# Side-chain substitutions in a nanobody against a Treponema BrnT family toxin

Target, the BrnT family toxin (possibly one domain of it): MTVFSSDDTCEWDSEKNLINIKKHHLSFETASKVFLDPLFLEIPDEEHSETEQRYQGFGNINGIAVVTVFYTERCSDGKERHRLISARGLDPQEKKAYDEFIKSYTGTN

Starting nanobody, numbered sequentially along the chain: QVQLQESGGGLVQPGGSLRLSCAASGSIDGILNSGWYRQPPGKQREWVATIGRHGYAVYADSVKGRFAISRDNAKNTVYLQMNDLKPEDTAVYYCNALSRSSRSWGQGTQVTVSS

Co-folded model of the target and the binder:
């Protein structure tokens, strides 16, 4: 069943949300707040874009935790939303890359 | 809500350069990332480059070192400087903008690299 975020910017399958909570200890409700991070960075997920374009995004939730989200785009009733597929914390290699990204934003670190 | 207009495409010889522009208007305050994709003849659209709000840039391997994405915040315009162009860079180039609630695409601009 498709569920919409409270600000109506994201959507997800409710069963996938339950799976994500069990596996990664992160709800899609919480993960959807990543799009509020002004430092959010998207890269394409080319490996999984065979039938539709998929994306991977990185960002900070409320200044507390850095997460990565996997999503695509959907439009229903003329309303566009990011459809969340999965979300999790960063592994060590991703964290290293993310730290380089933040350093580049500041131009010094 | 965000409107994008590309310009700067054209015909160029191998080894040449072009600069593409993507002017943004509308609800631009919510833009998180801007980027360029391209669609070569008879192929699927492929990613070229992304630039974040504060100027961090990421590139596809095929263009790294030859292309540079940049942004002029005063003009709300994103640029793609393309140097050392090759025939395989021939494509329709699309800019896009990711906001908190949606993604917008431009109409595309044709780049043709041919001798």
């Amino acid at each position: 069943m498709t569920v919409f975020s409270s600000d109506d910017t994201c959507e997800w399958d409710s069963e996938k949300n339950l799976i994500n909570i069990k596996k990664h200890h992160l709800s899609f409700e919480t993960a959807s707040k990543v799009f509020l991070d002004p430092l959010f960075l998207e890269i394409p997920d080319e490996e999984h874009s065979e039938t539709e374009q998929r994306y991977q995004g990185f960002g900070n939730i409320n200044g507390i935790a850095v997460v990565t989200v996997f999503y695509t785009e959907r439009c229903s009733d003329g309303k566009e939303r990011h459809r969340l597929i999965s979300a999790r914390g960063l592994d060590p290699q991703e964290k290293k890359a993310y730290d380089e990204f933040i350093k580049s934003y500041t131009g010094t670190n | 809500q965000v409107q994008l207009q590309e310009s700067g495409g054209g015909l160029v010889q191998p080894g040449g350069s072009l600069r593409l522009s993507c002017a943004a208007s509308g609800s631009i305050d919510g833009i998180l990332n801007s980027g360029w994709y391209r669609q070569p003849p008879g192929k699927q659209r492929e990613w070229v480059a992304t630039i974040g709000r504060h100027g961090y840039a990421v590139y596809a391997d095929s263009v790294k070192g030859r292309f540079a994405i940049s942004r002029d915040n005063a003009k709300n315009t994103v640029y793609l400087q393309m140097n050392d162009l090759k025939p395989e860079d021939t494509a329709v180039y699309y800019c896009n903008a990711l906001s908190r609630s949606s993604r917008s695409w431009g109409q595309g601009t044709q780049v043709t690299v041919s001798s």

Every structure and binding effect here was predicted by computation, not measured.

## 1. Arg100Trp and Ser101Leu

The Arg100Trp/Ser101Leu variant, set against the starting design, was predicted to be a far weaker binder. In CDR3, Arg100 had lain against target Phe35 and Leu36 and hydrogen-bonded through its backbone to target His82, while Ser101 touched target Thr9. No reliable pose emerged to show which substitution was responsible.

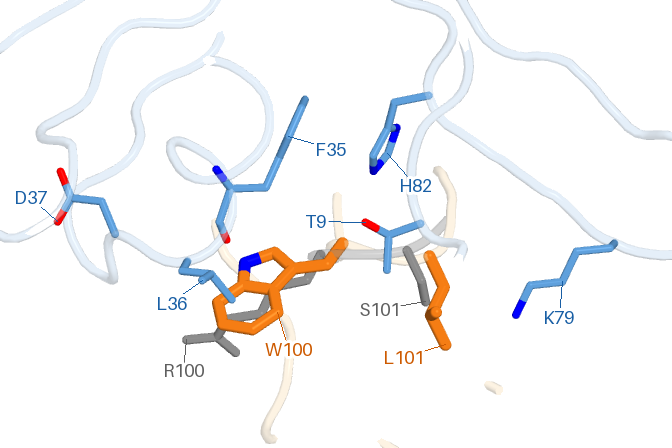
Arg100Trp and Ser101Leu overlaid on the earlier pose near target Thr9, Phe35, Leu36 and His82, with old side chains gray, new ones orange and target residues blue. Only one of the repeated predictions is pictured each time, with dashes for its possible hydrogen bonds; the discussion ignores those that don't recur across predictions.

## 2. Ser101Leu

With only Ser101Leu present, the binder's predicted hold loosened sharply, again without a trustworthy pose. Leucine was therefore enough to cause a large loss, perhaps because the space beside target Thr9 suited only a small residue. The effect of the nanobody's Trp100 remained unknown.

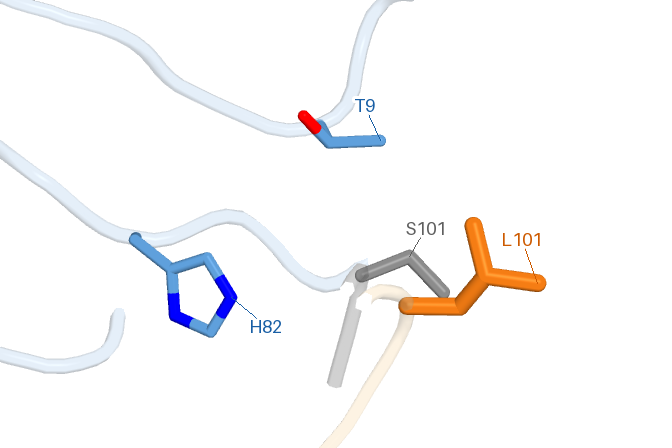
Ser101Leu beside target Thr9 and His82.

## 3. Thr50Glu and Ser99Thr

Variant Thr50Glu/Ser99Thr showed a loss in computed affinity. Thr50 in CDR2 had only grazed target Leu41 and Glu42. Glutamate reached target Pro44 but also pressed against Glu42, bringing two negative charges together. Since Thr99 in CDR3 kept its backbone hydrogen bond to target His82, repulsion seemed the likelier cause.

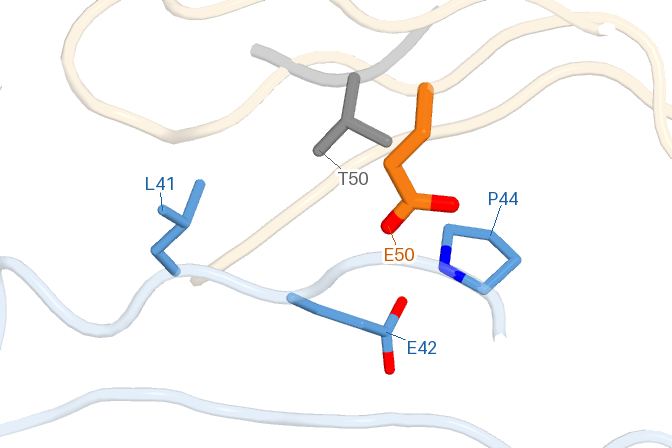
Thr50Glu with target Leu41, Glu42 and Pro44.

## 4. Arg103Asn

As for Arg103Asn, the binder ended up binding far worse in the prediction, with no dependable pose. Arg103 in CDR3 had formed salt bridges with target Glu42 and Glu73 and a hydrogen bond with target Tyr55. Asparagine, short and neutral, presumably could neither span those residues nor balance their charge.

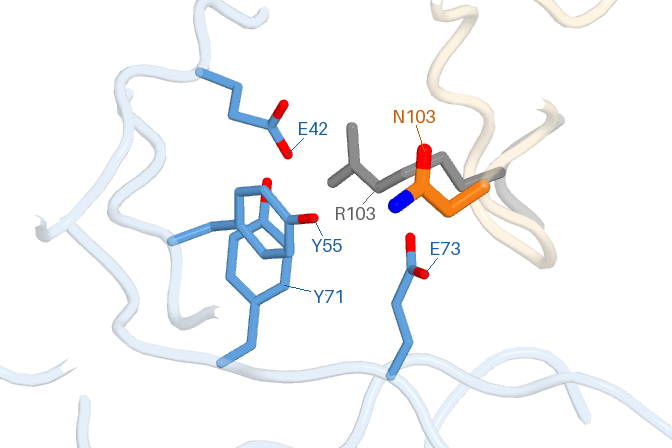
Arg103Asn overlaid on the earlier pose among target Glu42, Tyr55, Tyr71 and Glu73.

## 5. His54Val

Adding His54Val was predicted to make binding tighter, and this became the working design. Like histidine, valine at this CDR2 position rested on target Leu39 and Tyr105, and a compact, nonpolar side chain plausibly suited that greasy surface better. The nanobody's Ser102 also gained a hydrogen bond to target Glu80.

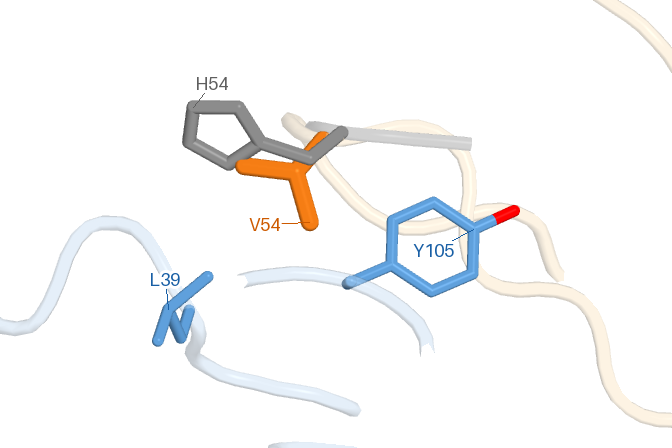
His54Val against target Leu39 and Tyr105.

## 6. Ser99Thr and Arg100Lys

The Ser99Thr/Arg100Lys variant was a stronger predicted binder than the working design, and both substitutions were carried forward. Both positions retained their backbone hydrogen bonds to target His82. Lysine kept the positive charge and the contact with target Phe35, but traded Leu36 for Thr9. That modest shift did not clearly explain the gain, and neither substitution could be credited alone.

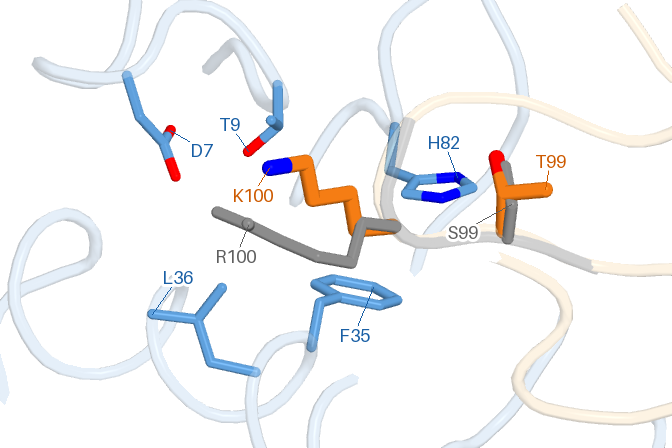
Ser99Thr and Arg100Lys near target Thr9, Phe35, Leu36 and His82.

## 7. Tyr56Phe and Leu98Phe

With Tyr56Phe and Leu98Phe present, the modelled hold slackened greatly. Phe56 in CDR2 kept tyrosine's contacts with target Leu41 and Phe101. In CDR3, Leu98 had sat on target Phe40 and Glu42, whereas the ring left Glu42 and met Phe35, Phe40, Tyr71 and His82.

Its bulk may have displaced the loop: the nanobody's Lys100 lost target Thr9, its Ser101 lost a backbone hydrogen bond to target Arg81, and its Arg103 lost the bond to target Tyr55.

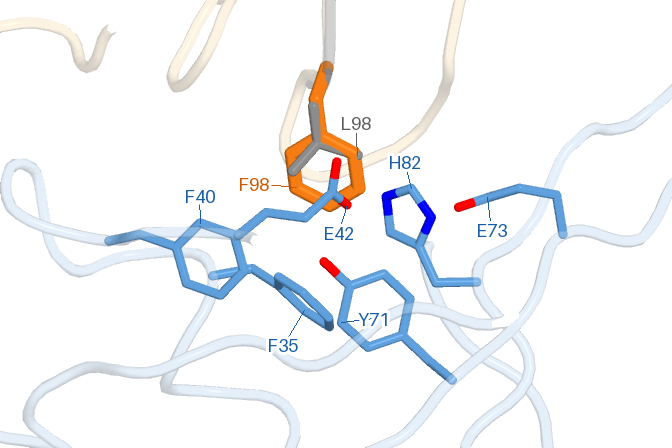
Leu98Phe among target Phe35, Phe40, Glu42, Tyr71 and His82.

## 8. Val54Pro and Arg103Ser

Variant Val54Pro/Arg103Ser suffered a large drop in predicted affinity and gave no credible pose. Serine removed the charge that had paired with target Glu42 and Glu73, which probably sufficed, given the asparagine result. Proline may also have distorted CDR2 beside target Leu39 and Tyr105.

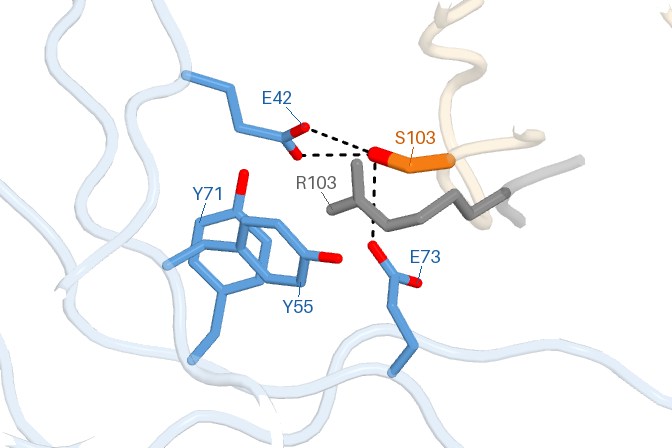
Arg103Ser with target Glu42, Tyr55, Tyr71 and Glu73.

## 9. Gly52Asn and Tyr56Phe

As for Gly52Asn with Tyr56Phe, the binder was predicted to bind better, and both CDR2 substitutions entered the working design. Gly52 had merely brushed target Leu41, while asparagine's amide hydrogen-bonded to the backbone of target Leu39. Phe56 still covered target Leu41 and Phe101, a nonpolar patch that apparently needed no hydroxyl.

The new bond was a plausible source of the gain, though not tested alone. The result also cast further suspicion on the nanobody's Phe98 in variant 7.

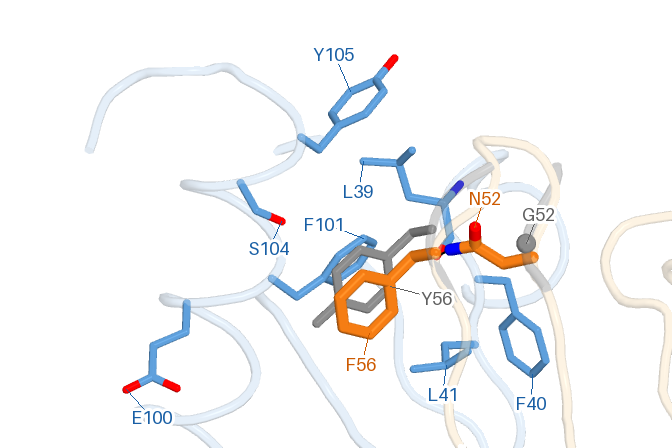
Gly52Asn and Tyr56Phe near target Leu39, Leu41, Phe101 and Tyr105.

## 10. Leu98Arg and Thr99Gln

Adding Leu98Arg and Thr99Gln to the working design made computed binding much weaker. Arg98 formed a salt bridge with target Glu42 but gave up leucine's contact with His82, and Gln99 lost its backbone bond to that same histidine. The nanobody's Leu32, Thr50 and Arg53 also lost interactions, suggesting a wider shift that the salt bridge could not offset.

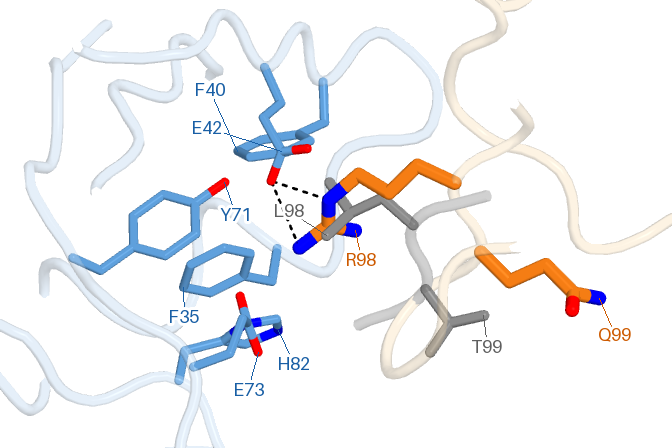
Leu98Arg and Thr99Gln near target Phe40, Glu42 and His82.

## 11. Asn33Trp and Leu98Arg

The Asn33Trp/Leu98Arg variant was a far poorer predicted binder than the working design. Asn33 in CDR1 had hydrogen-bonded to the backbone of target Phe40 and Glu42. Tryptophan spread across target Phe35, Phe40, Glu42 and His82, still bonding to Glu42 but not Phe40. Arg98 now paired with target Glu73.

Meanwhile, the nanobody's Leu32 left target Phe35, its Phe56 left target Leu41, and its Thr99 lost the bond to target His82. The two larger residues may have crowded out the existing fit.

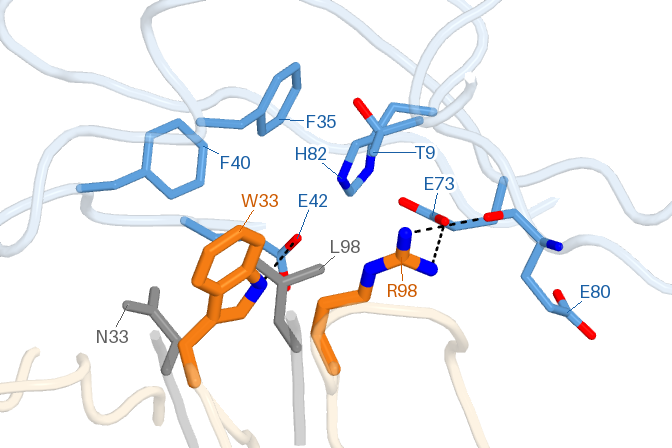
Asn33Trp and Leu98Arg among target Phe35, Phe40, Glu42, Glu73 and His82.

## 12. Arg103Tyr

With Arg103Tyr present, the predicted grip loosened markedly. Tyrosine still lay against target Tyr55 and Glu73 and hydrogen-bonded to Glu42, but the salt bridges and the bond to Tyr55 disappeared. Together with the asparagine and serine results, this suggested that the site needed positive charge as well as size.

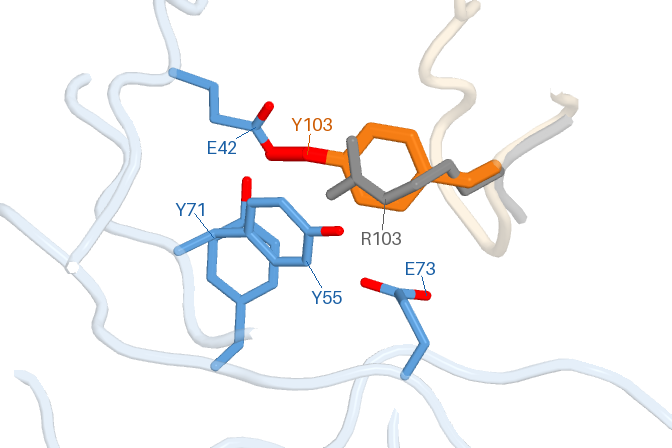
Arg103Tyr among target Glu42, Tyr55, Tyr71 and Glu73.

## 13. Asn52Ser and Lys100Arg

Variant Asn52Ser/Lys100Arg lost predicted affinity. Serine, apparently too short, gave up the hydrogen bond to the backbone of target Leu39 and only skimmed Phe40 and Leu41. Arg100 swung from target Thr9 back to Leu36. Both substitutions undid features of earlier gains, so either could have contributed.

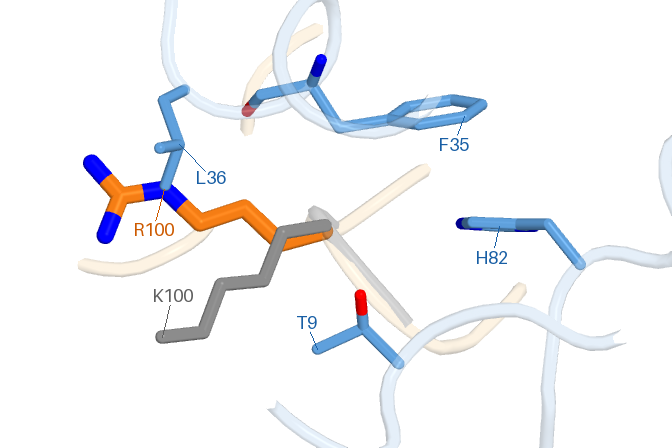
Lys100Arg near target Thr9, Phe35, Leu36 and His82.

## 14. Leu32His and Ser101Gly

As for Leu32His with Ser101Gly, modelled binding ended up much worse. Leu32 in CDR1 had nestled against target Phe35 and Phe40, which the more polar histidine scarcely reached. Gly101 lost serine's packing on target Thr9 and its backbone bonds to target Arg81 and His82. Glycine can form such bonds, so added loop flexibility may have been responsible, although the two substitutions were not separated.

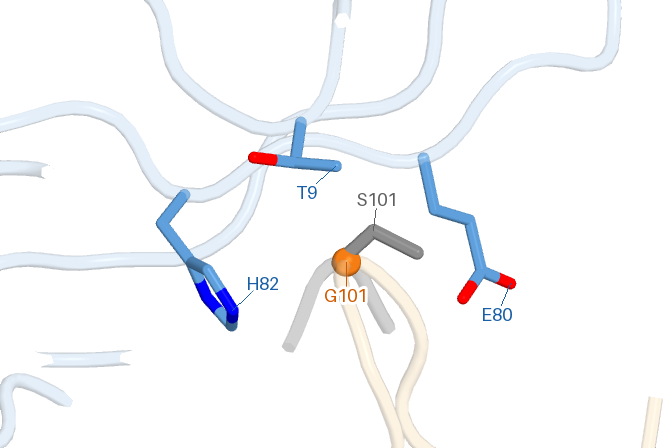
Ser101Gly beside target Thr9, Glu80 and His82.

## 15. Leu98Ala and Ser102Thr

Adding Leu98Ala and Ser102Thr was expected to make binding weaker. Alanine lost leucine's contacts with target Phe40 and His82 and hardly met Glu42, probably leaving a gap. Thr102 in CDR3 rested on target Glu80 just as serine had, making it the less likely cause.

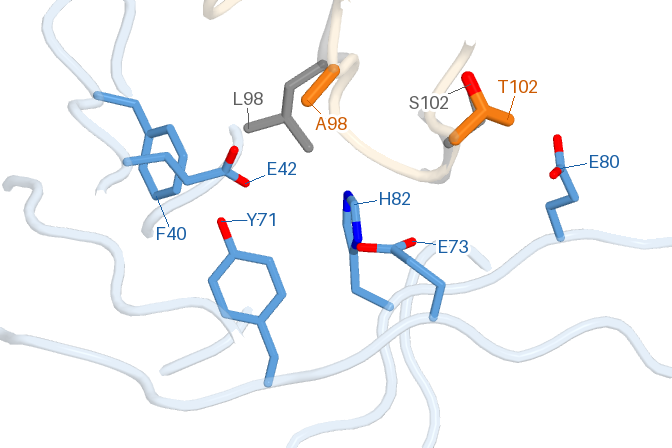
Leu98Ala and Ser102Thr near target Phe40, Glu42, Glu80 and His82.

## 16. Asn33Phe and Asn52Leu

The Asn33Phe/Asn52Leu variant was predicted to be far weaker than the working design, and its pose was unreliable. Both substitutions replaced amides with nonpolar groups unable to hydrogen-bond to the target backbone at Leu39, Phe40 and Glu42. That loss was a reasonable explanation, but could not be divided between them.

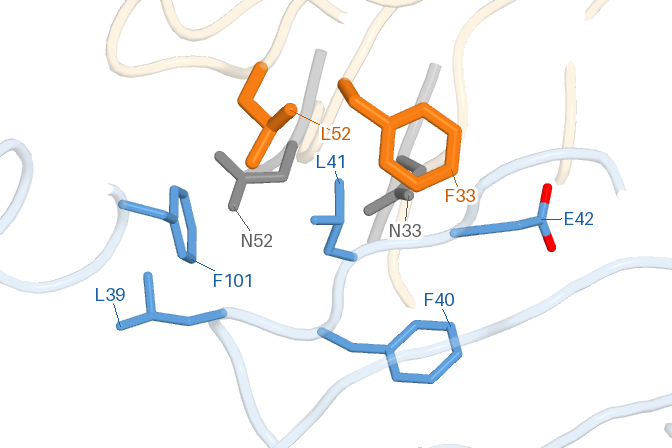
Asn33Phe and Asn52Leu near target Leu39, Phe40, Leu41 and Glu42.

## 17. Ser102Ala

With Ser102Ala present, the predicted hold stayed about the same, and the working design kept serine. Alanine touched target Glu80 as serine had. The hydrogen bond seen there in variant 5 was already absent, so the hydroxyl appeared dispensable.

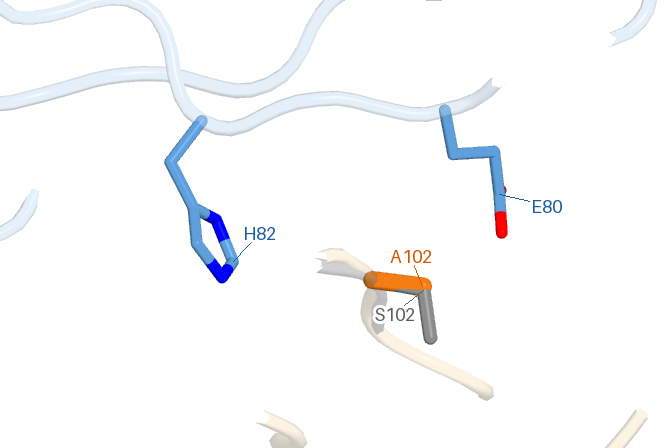
Ser102Ala beside target Glu80 and His82.

## The final design and what the predictions favored

The best design was variant 9, carrying Gly52Asn, His54Val, Tyr56Phe, Ser99Thr and Arg100Lys. It had a confidently modelled interface and was predicted to bind far better than the starting nanobody.

Final sequence: QVQLQESGGGLVQPGGSLRLSCAASGSIDGILNSGWYRQPPGKQREWVATINRVGFAVYADSVKGRFAISRDNAKNTVYLQMNDLKPEDTAVYYCNALTKSSRSWGQGTQVTVSS

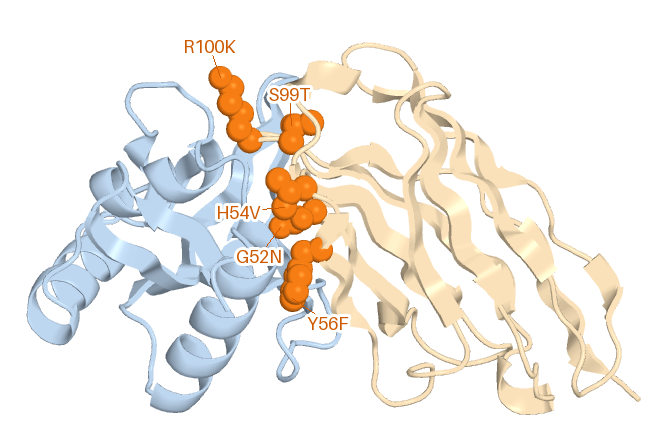
The final complex, with the target pale blue, the binder pale orange and side chains that differ from the start as orange spheres.

The predictions favored a long, positively charged side chain at binder position 103, facing target Glu42, Glu73 and Tyr55. They also favored asparagines at binder positions 33 and 52, bonding to the target backbone between Leu39 and Glu42.

Nonpolar contacts came from binder Val54 and Phe56 on target Leu39, Leu41, Phe101 and Tyr105, and from binder Leu32 and Leu98 around target Phe40. Position 98 seemed to need a medium-sized hydrophobic residue, since variants with alanine, phenylalanine or arginine there all fared worse, though always alongside another substitution.

In CDR3, the favored Thr99, Lys100 and Ser101 held their backbone against target Arg81 and His82, while position 102 accepted either serine or alanine. The predictions argued against neutralizing binder position 103, placing an acid beside target Glu42, putting leucine or possibly glycine at binder position 101, and adding bulk at the expense of backbone hydrogen bonds.